# Mutating an antibody Fv against lysozyme

The target is lysozyme: MIYVSSNEEINYSPKNYVEEVVTNIGMLLKVCKEEQPLNRDFSFDSDLIDKNINVVENRITSQLLEMFRKYEPRAILKTTEIKMTDKHNNDFDIELGIEVINIE

The starting Fv, numbered sequentially along each chain (H: heavy, L: light, target residues unprefixed), is: VH: QVQLVQSGAEVKKPGASVKVSCKASGYTFTDYNMNWVRQATGQGLEWMGWIFRERDYTGYAQKFQGRVTMTRNTSISTAYMELSSLRSEDTAVYYCAREGDDDQGLALGYWGQGTTVTVSS VL: QSVLTQPPSVSAAPGQKVTISCSGSSSNVDYLFFSWYQQLPGTAPKLLIYDTKPASSGIPDRFSGSKSGTSATLGITGLQTGDEADYYCGTLDVDSLYGWVFGGGTKLTVL

This is the structural model for those sequences.
Amino acid sequence: MIYVSSNEEINYSPKNYVEEVVTNIGMLLKVCKEEQPLNRDFSFDSDLIDKNINVVENRITSQLLEMFRKYEPRAILKTTEIKMTDKHNNDFDIELGIEVINIE
Amino acid sequence: QVQLVQSGAEVKKPGASVKVSCKASGYTFTDYNMNWVRQATGQGLEWMGWIFRERDYTGYAQKFQGRVTMTRNTSISTAYMELSSLRSEDTAVYYCAREGDDDQGLALGYWGQGTTVTVSS
Amino acid sequence: QSVLTQPPSVSAAPGQKVTISCSGSSSNVDYLFFSWYQQLPGTAPKLLIYDTKPASSGIPDRFSGSKSGTSATLGITGLQTGDEADYYCGTLDVDSLYGWVFGGGTKLTVL
Repeated sequence: MIYVSSNEEINYSPKNYVEEVVTNIGMLLKVCKEEQPLNRDFSFDSDLIDKNINVVENRITSQLLEMFRKYEPRAILKTTEIKMTDKHNNDFDIELGIEVINIE
Repeated sequence: QVQLVQSGAEVKKPGASVKVSCKASGYTFTDYNMNWVRQATGQGLEWMGWIFRERDYTGYAQKFQGRVTMTRNTSISTAYMELSSLRSEDTAVYYCAREGDDDQGLALGYWGQGTTVTVSS
Repeated sequence: QSVLTQPPSVSAAPGQKVTISCSGSSSNVDYLFFSWYQQLPGTAPKLLIYDTKPASSGIPDRFSGSKSGTSATLGITGLQTGDEADYYCGTLDVDSLYGWVFGGGTKLTVL
């Protein structure tokens, strides 16, 4: 299991097959995160935070599965986790668990 | 208008190979993945594999790994599926299927007419 | 490998409502969409439902889908004799290179 986070810098000099895939997934993840309507999906109500996180995780997972298949089919998405970094500002990071496969 | 036109019916003996073609029109061929699905008479749909839109990367169902090869010729917008070491249980209708438009995600939005392959002694 | 289970057949009279279930057996399908395909006799399958809605404007809104966890349901209201067909659910199998998995199909008979 390889983990890729939205807060990581992109490796523009990948040295092998796995690093190439991880770089591409990192770029897709940043695009997917930037497309999220942050303020519309999150609330300061503590009862709604966990529900909103699950909804956003499911939407992000569905979008990433489509993007992986369209743009980086060498990666299999295993887990998607949202980590709130500031609940009051709805700031968050996304962490993906992936497997890299050989499809040649 | 998206259209997928497949090659004609084939009759093969066990142990032979078959190569089915799927000519695409009405869209930019390299913008979408191409899938292959088969259906034996009176049976359900069975996904065989796909070929990636940008490069000749392929993913095959485990059942067909080692017997199937999917290729394409982008200059004539045509995808190919070749199945080797044919058996009687490979008798089926073979479909090419393209992923749908952007609002349909990865769903198989466009299908060829099907190619009947009959494997008999 | 994921398996999608459908009833082998359902039937109802014209004008009535029918539902067709599709049950998954893998936790990896919890966050995937489902699609539904209609196959009229002697024809190729046709994409009917993407996720929960008709896949195109040519498909009547009396066709609908729903999803709950690893299960999906196709709903058809106002049944017509022309709806008599085989119906397949499908989703992506995350563990098999994002390959398609289809249900075994449900034969709808309109009495």

All structures and binding changes are a model's predictions, not measurements.

Round 1. H:W50→D/H:F52→W/L:Y31→E replaces aromatics that touch R69 and P73; K70, Y71 and P73; and T61 and S62, respectively. Predicted binding is reduced, and the starting design remains the baseline. The variant cannot be placed reliably, so no single mutation can be blamed.

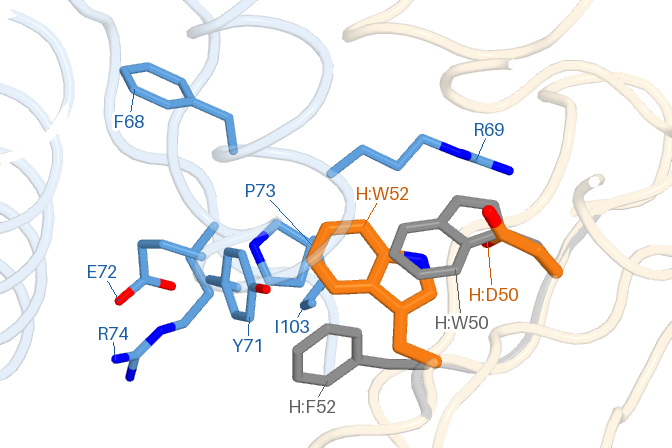
H:F52→W/H:W50→D overlaid on the earlier pose near R69 and P73, with old side chains gray, new ones orange and target residues blue. Only one of the repeated predictions is pictured each time, with dashes for its possible hydrogen bonds; the description keeps to bonds found in a majority of the models.

Round 2. H:F52→N/H:R53→H/L:Y31→R changes two of the same aromatics and an arginine that touches Y71 and hydrogen-bonds to the K70 backbone. Modelled affinity comes out behind the baseline, which stays. The pose is too uncertain to show why.

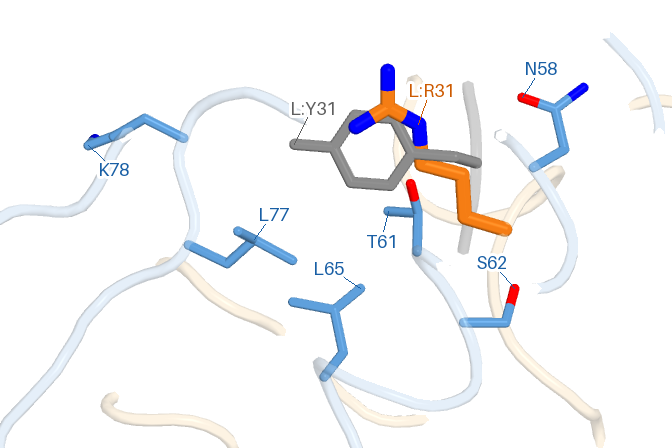
L:Y31→R near N58, T61 and S62.

Round 3. L:Y31→D/L:L32→G/L:Y98→T shrinks three side chains. L:Y31 meets T61 and S62, L:L32 meets L65, and L:Y98 lies against L65, F68, R69 and I76 while hydrogen-bonding to the A75 and L77 backbone. The computed verdict is a loss, and the mutations are dropped. No dependable pose emerges, but threonine is probably too short to bridge helix and strand as tyrosine does.

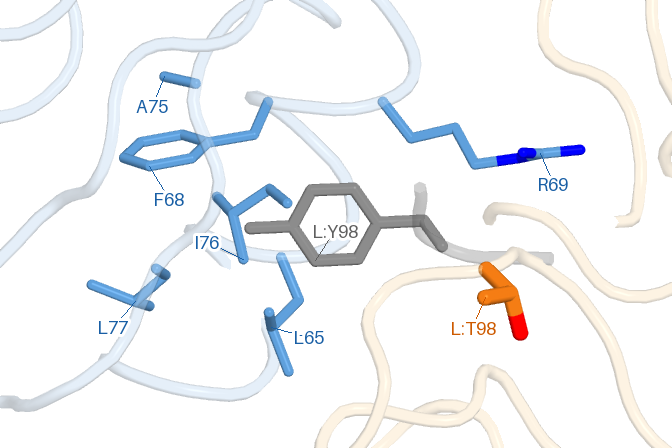
L:Y98→T overlaid on the earlier pose near F68, A75 and L77.

Round 4. H:Y57→F/H:L106→Y/L:Y98→Q alters that bridging tyrosine, another resting on R74 and I103, and a leucine against E66, R69 and K70. Binding is predicted to weaken, so the baseline holds. The new contacts are unresolved, though losing the L:Y98 ring may again contribute.

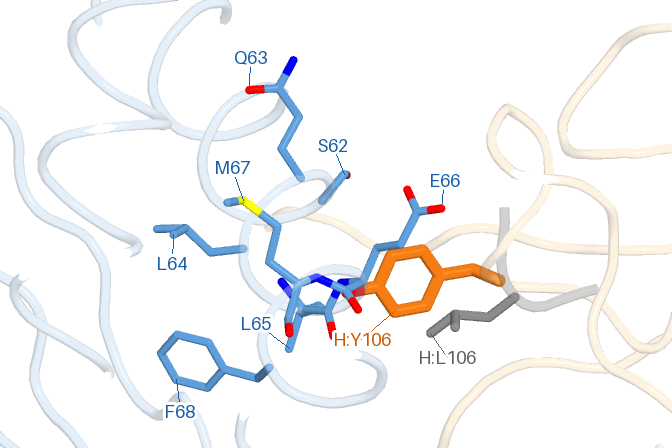
H:L106→Y overlaid on the earlier pose near L65 and E66.

Round 5. H:W50→E/H:F52→I/H:R53→D rewrites the CDR-H2 patch covering R69, K70, Y71 and P73. Expected affinity falls behind, and the variant is discarded. Without a trustworthy pose the cause is unclear, but simply adding acids near these basic target residues seems insufficient.

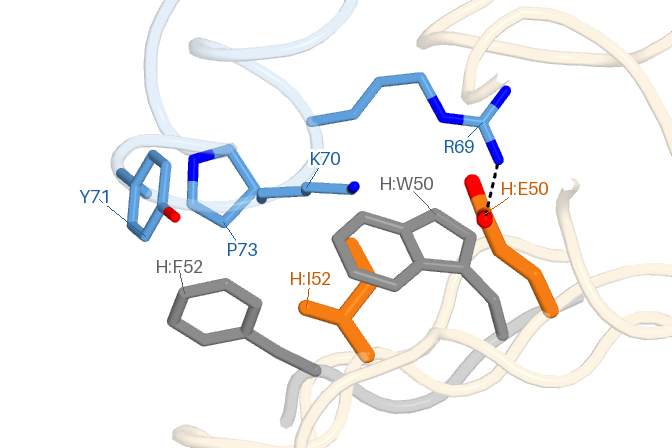
H:F52→I/H:W50→E near R69, K70 and P73.

Round 6. H:E99→W/L:G99→Q replaces the salt-bridge partner of R69 and a glycine with no stable contact. The predicted verdict is a loss, leaving the baseline intact. The model settles on no pose, although tryptophan's inability to balance the charge of R69 is a plausible cause.

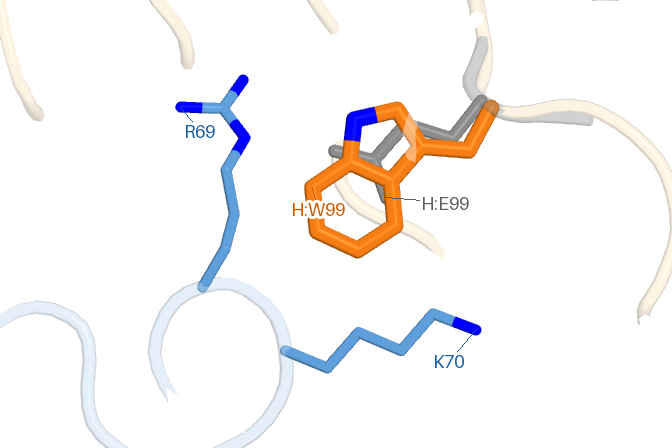
H:E99→W overlaid on the earlier pose near R69 and K70.

Round 7. L:Y31→M/L:L97→I changes the tyrosine on T61 and S62 and a leucine grazing R69, I76, I101 and I103. Predicted binding improves, and the variant becomes the baseline. L:M31 makes no lasting contact, and L:I97 only brushes I76 and I101. However, L:L32 shifts from L65 to S62 and L:F33 settles on L65, so the benefit may come from CDR-L1 repacking.

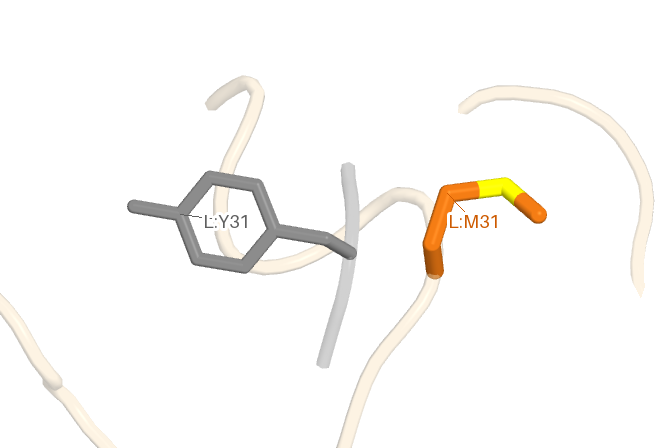
L:Y31→M, with the old binder overlaid on the new pose and no target residue close enough to draw.

Round 8. L:F33→G/L:S96→Y/L:I97→P removes a ring from L65 and E66 and changes two residues that skim I76. Computed affinity comes out about even, so the baseline is kept. L:Y96 covers the hydrophobic I76, I101 and I103, while L:G33 and L:P97 hold no steady contact. Packing gained in one loop may offset packing lost in the other.

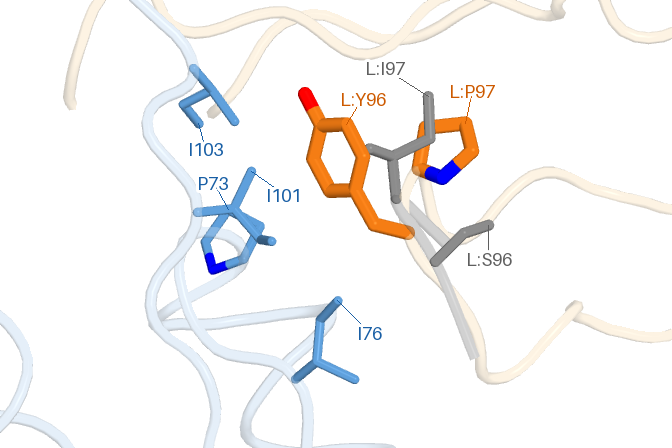
L:S96→Y/L:I97→P near I76, I101 and I103.

Round 9. H:F52→L/H:L106→F/L:L32→G changes residues touching Y71 and P73; E66, R69 and K70; and S62, respectively. The modelled verdict is a large loss, and none is retained. No reliable pose explains it, though this round and round 4 both hint that a ring fits poorly at H:106.

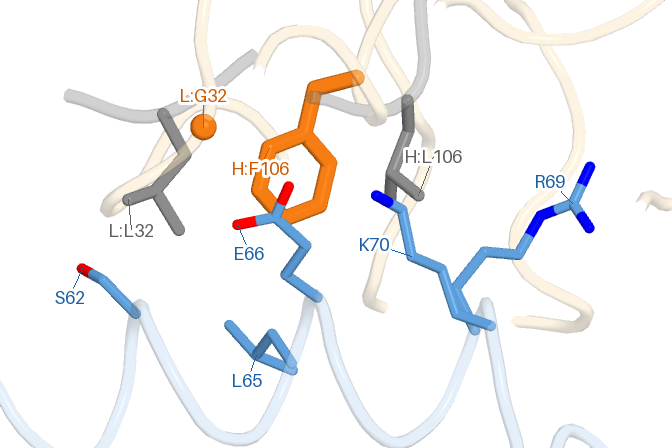
H:L106→F/L:L32→G overlaid on the earlier pose near S62, E66 and R69.

Round 10. H:G105→T/L:G99→Q replaces two glycines, the first grazing E66 and K70, the second without a regular partner. Predicted binding is essentially unchanged, and the baseline stands. Neither new side chain engages much. L:Y50 gains a hydrogen bond to E66, perhaps offset by lost light-chain packing on S62, L65 and R69. Tolerance of L:Q99 here suggests that H:E99→W was the liability in round 6.

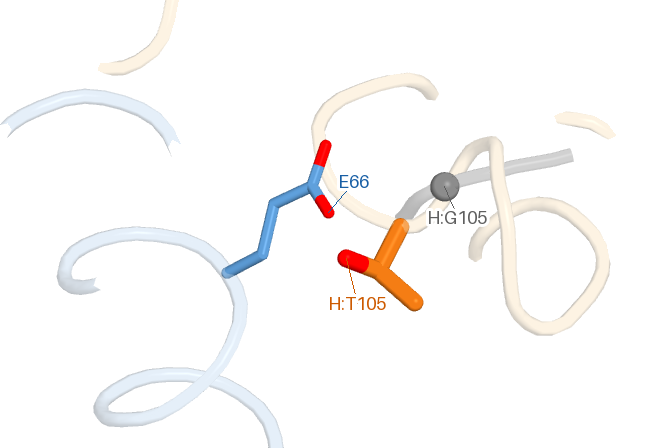
H:G105→T beside E66.

Round 11. L:F33→Y/L:D95→S adds a hydroxyl to the ring on L65 and E66 and removes an acid lightly touching I76 and K78. Modelled affinity comes out ahead, and both mutations enter the baseline. L:Y33 rests on S62, while L:S95 just reaches K78. H:L106 gains L65, L:Y98 gains F68 and H:R53 leans on K70, although some packing on R69 is lost. The gain may reflect this wider resettling.

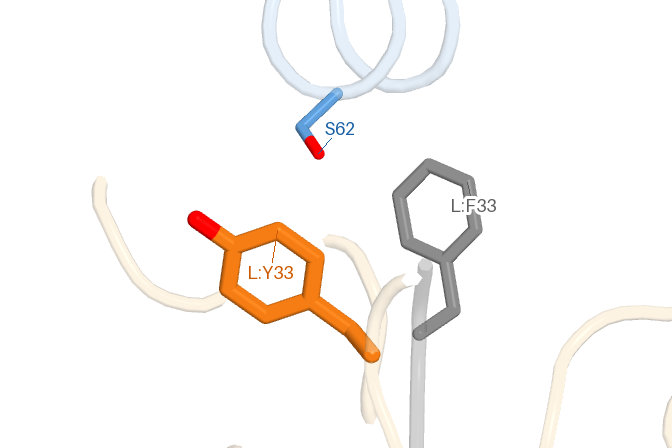
L:F33→Y beside S62, with the old binder overlaid on the new pose.

Round 12. L:L92→V/L:S95→D shortens a leucine lying against R69 and restores the acid where serine grazes K78. The computed verdict is a loss, so neither is adopted. L:D95 forms a salt bridge with K78 and H:N35 hydrogen-bonds to R69, but L:V92 loses steady contact. Packing around R69 may be worth more than a charge pair that competes with water.

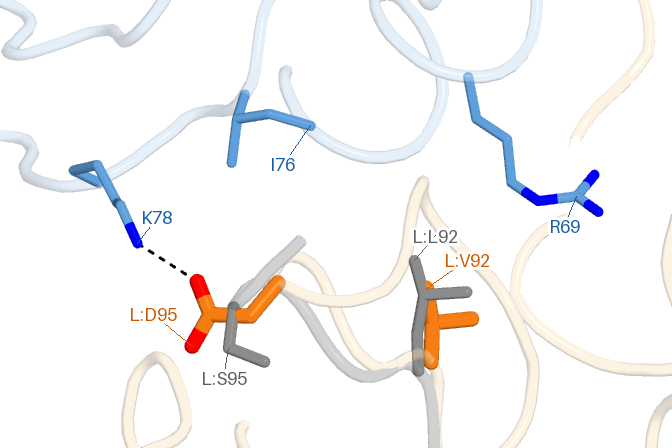
L:S95→D/L:L92→V near R69, I76 and K78.

Round 13. H:E99→I/H:D103→N neutralizes the acid paired with R69 and another at the edge of E66. Predicted binding drops sharply, and the baseline is retained. The pose is uncertain, but as in round 6, depriving R69 of its counter-charge is the likely cost.

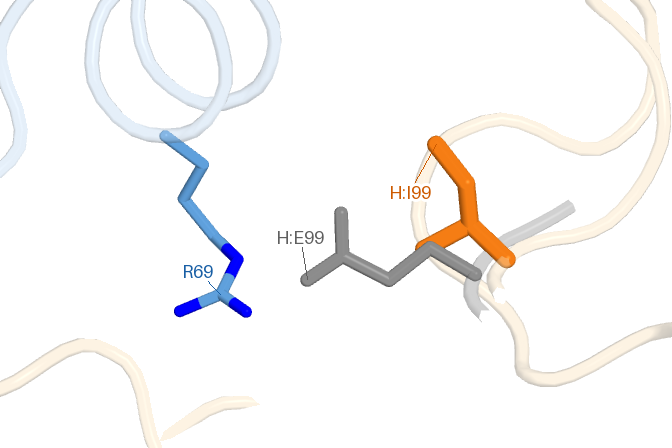
H:E99→I overlaid on the earlier pose beside R69.

Round 14. H:R53→H/H:E99→D/L:L32→A shortens the arginine on K70 and Y71, the acid on R69 and a leucine now on T61. Expected affinity trails the baseline, which remains. H:D99 keeps the salt bridge and H:H53 the bond to the K70 backbone, but H:H53 and L:A32 lose their packing, and H:F52 and H:L106 lose some too. A looser fit against the helix probably accounts for the decline.

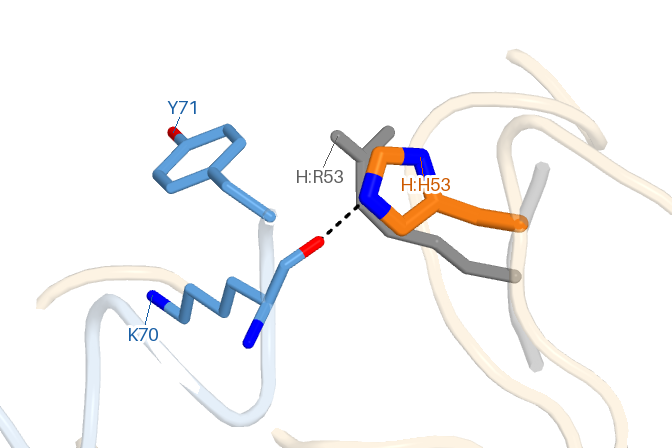
H:R53→H beside K70 and Y71.

Round 15. H:E99→D/L:V94→T/L:W100→N changes the R69 salt-bridge partner, a valine that touches L65 and bonds to K78 through its own backbone, and a tryptophan skimming R69. The predicted verdict is a gain, and all three carry forward. L:T94 still meets L65, H:D99 keeps the bridge, and L:N100 and H:N35 both hydrogen-bond to R69. This polar network plausibly suits arginine, whose tip can donate several hydrogen bonds.

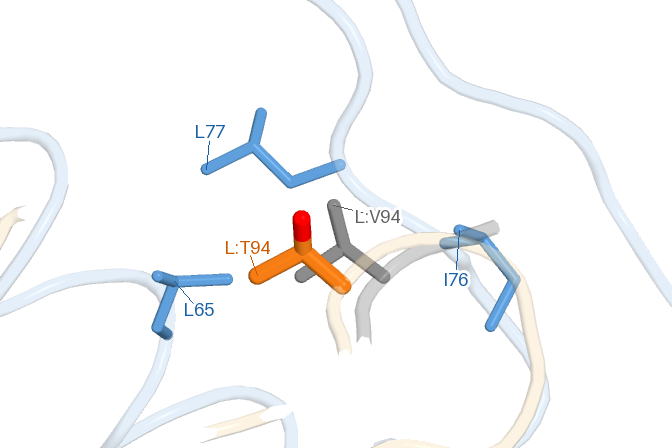
L:V94→T near L65, I76 and L77.

Round 16. H:F52→N/H:R53→H/H:D102→P replaces two residues that together cover K70, Y71 and P73, plus an aspartate salt-bridged to K70. Modelled binding is greatly reduced, and the variant is set aside. No credible pose results, but disturbing several partners of K70 at once may be responsible.

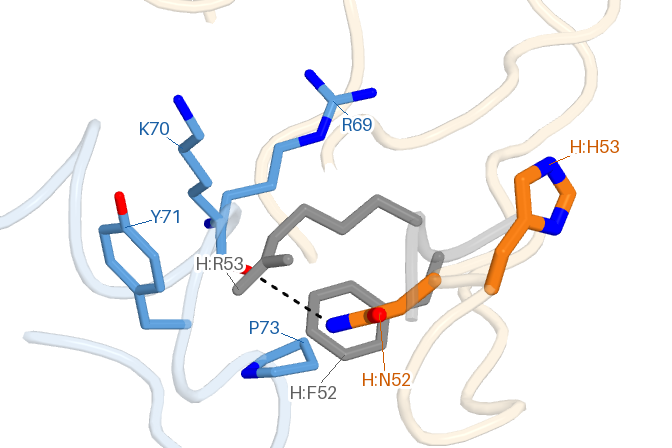
H:F52→N/H:R53→H near K70, Y71 and P73.

Round 17. H:F52→N/H:D103→G/L:G99→S changes the ring on K70, Y71 and P73, an aspartate whose backbone bonds to E66, and a glycine grazing R69. Computed affinity comes out ahead, giving a new baseline. H:N52 keeps P73 and hydrogen-bonds to the R69 and K70 backbone, H:G103 preserves the E66 bond, and L:S99 has no stable partner. H:R55 also pairs with E20. Satisfying backbone groups at the helix end and removing an acid near E66 may both help. The losses in rounds 2 and 16 may therefore owe more to the accompanying mutations than to H:N52.

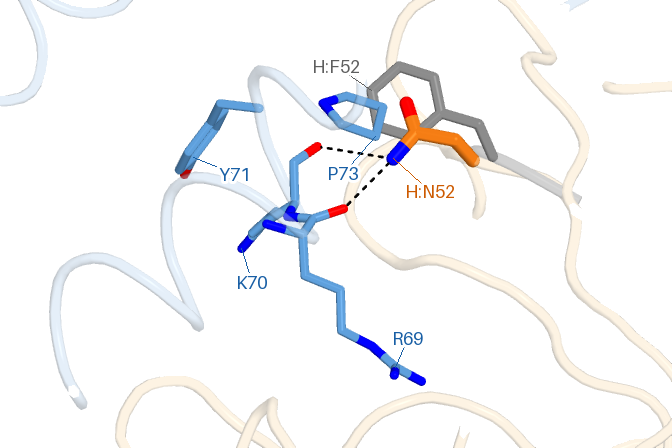
H:F52→N near R69, K70 and P73.

Round 18. H:R55→Y/L:S95→R/L:N100→W replaces an arginine paired with E20 but close to the like-charged R74, a serine brushing I76 and K78, and the asparagine bonded to R69. The predicted verdict is a loss, so the baseline stays. H:Y55 bonds to N24 and touches P73, L:R95 and L:W100 scarcely engage, and H:Y57 lets go of R74. The new contacts apparently cannot repay those lost at E20, R69 and R74.

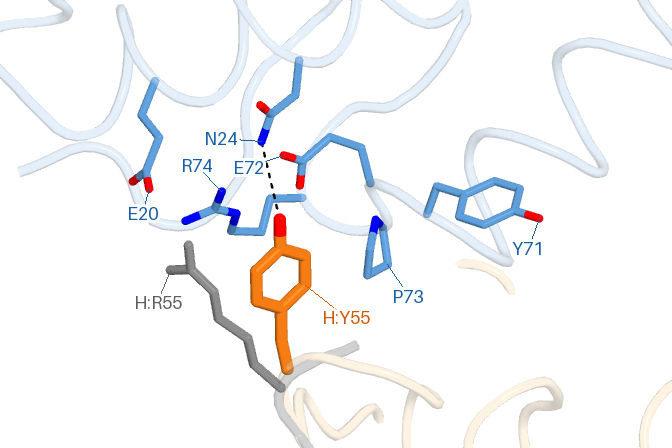
H:R55→Y near E20, N24, P73 and R74.

The best design comes from round 17 and is predicted to bind far better than the start, with moderate confidence in its interface: VH: QVQLVQSGAEVKKPGASVKVSCKASGYTFTDYNMNWVRQATGQGLEWMGWINRERDYTGYAQKFQGRVTMTRNTSISTAYMELSSLRSEDTAVYYCARDGDDGQGLALGYWGQGTTVTVSS VL: QSVLTQPPSVSAAPGQKVTISCSGSSSNVDMLYFSWYQQLPGTAPKLLIYDTKPASSGIPDRFSGSKSGTSATLGITGLQTGDEADYYCGTLDTSSIYSNVFGGGTKLTVL

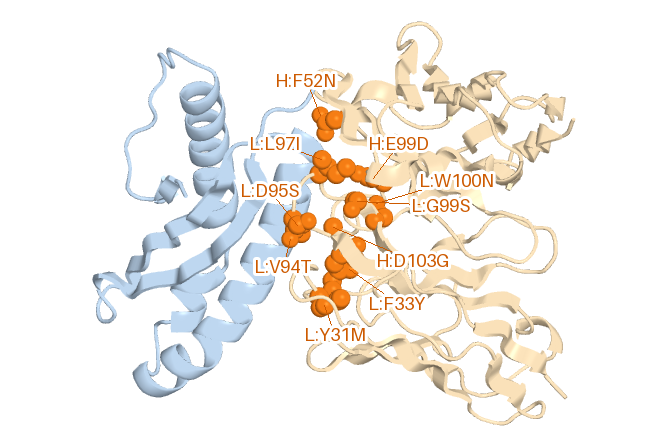
The final complex, with the target pale blue, the binder pale orange and side chains that differ from the start as orange spheres.

The predictions favor a binder organized around R69, with an acid at H:99, hydrogen-bonding asparagines at H:35 and L:100, and leucine packing at L:92. Tyrosine at L:98 links the helix to the neighboring strand. Along the helix, they favor leucines at H:106 and L:32, aspartate at H:102 for K70, arginine at H:53 against K70 and Y71, and asparagine at H:52 for the target backbone. H:R55 and H:Y57 extend the interface to E20 and R74.

They disfavor hydrophobic residues at H:99, rings at H:106, and smaller side chains at H:53, L:32, L:92 or L:98. Because every round combines mutations, these single-position preferences remain inferences.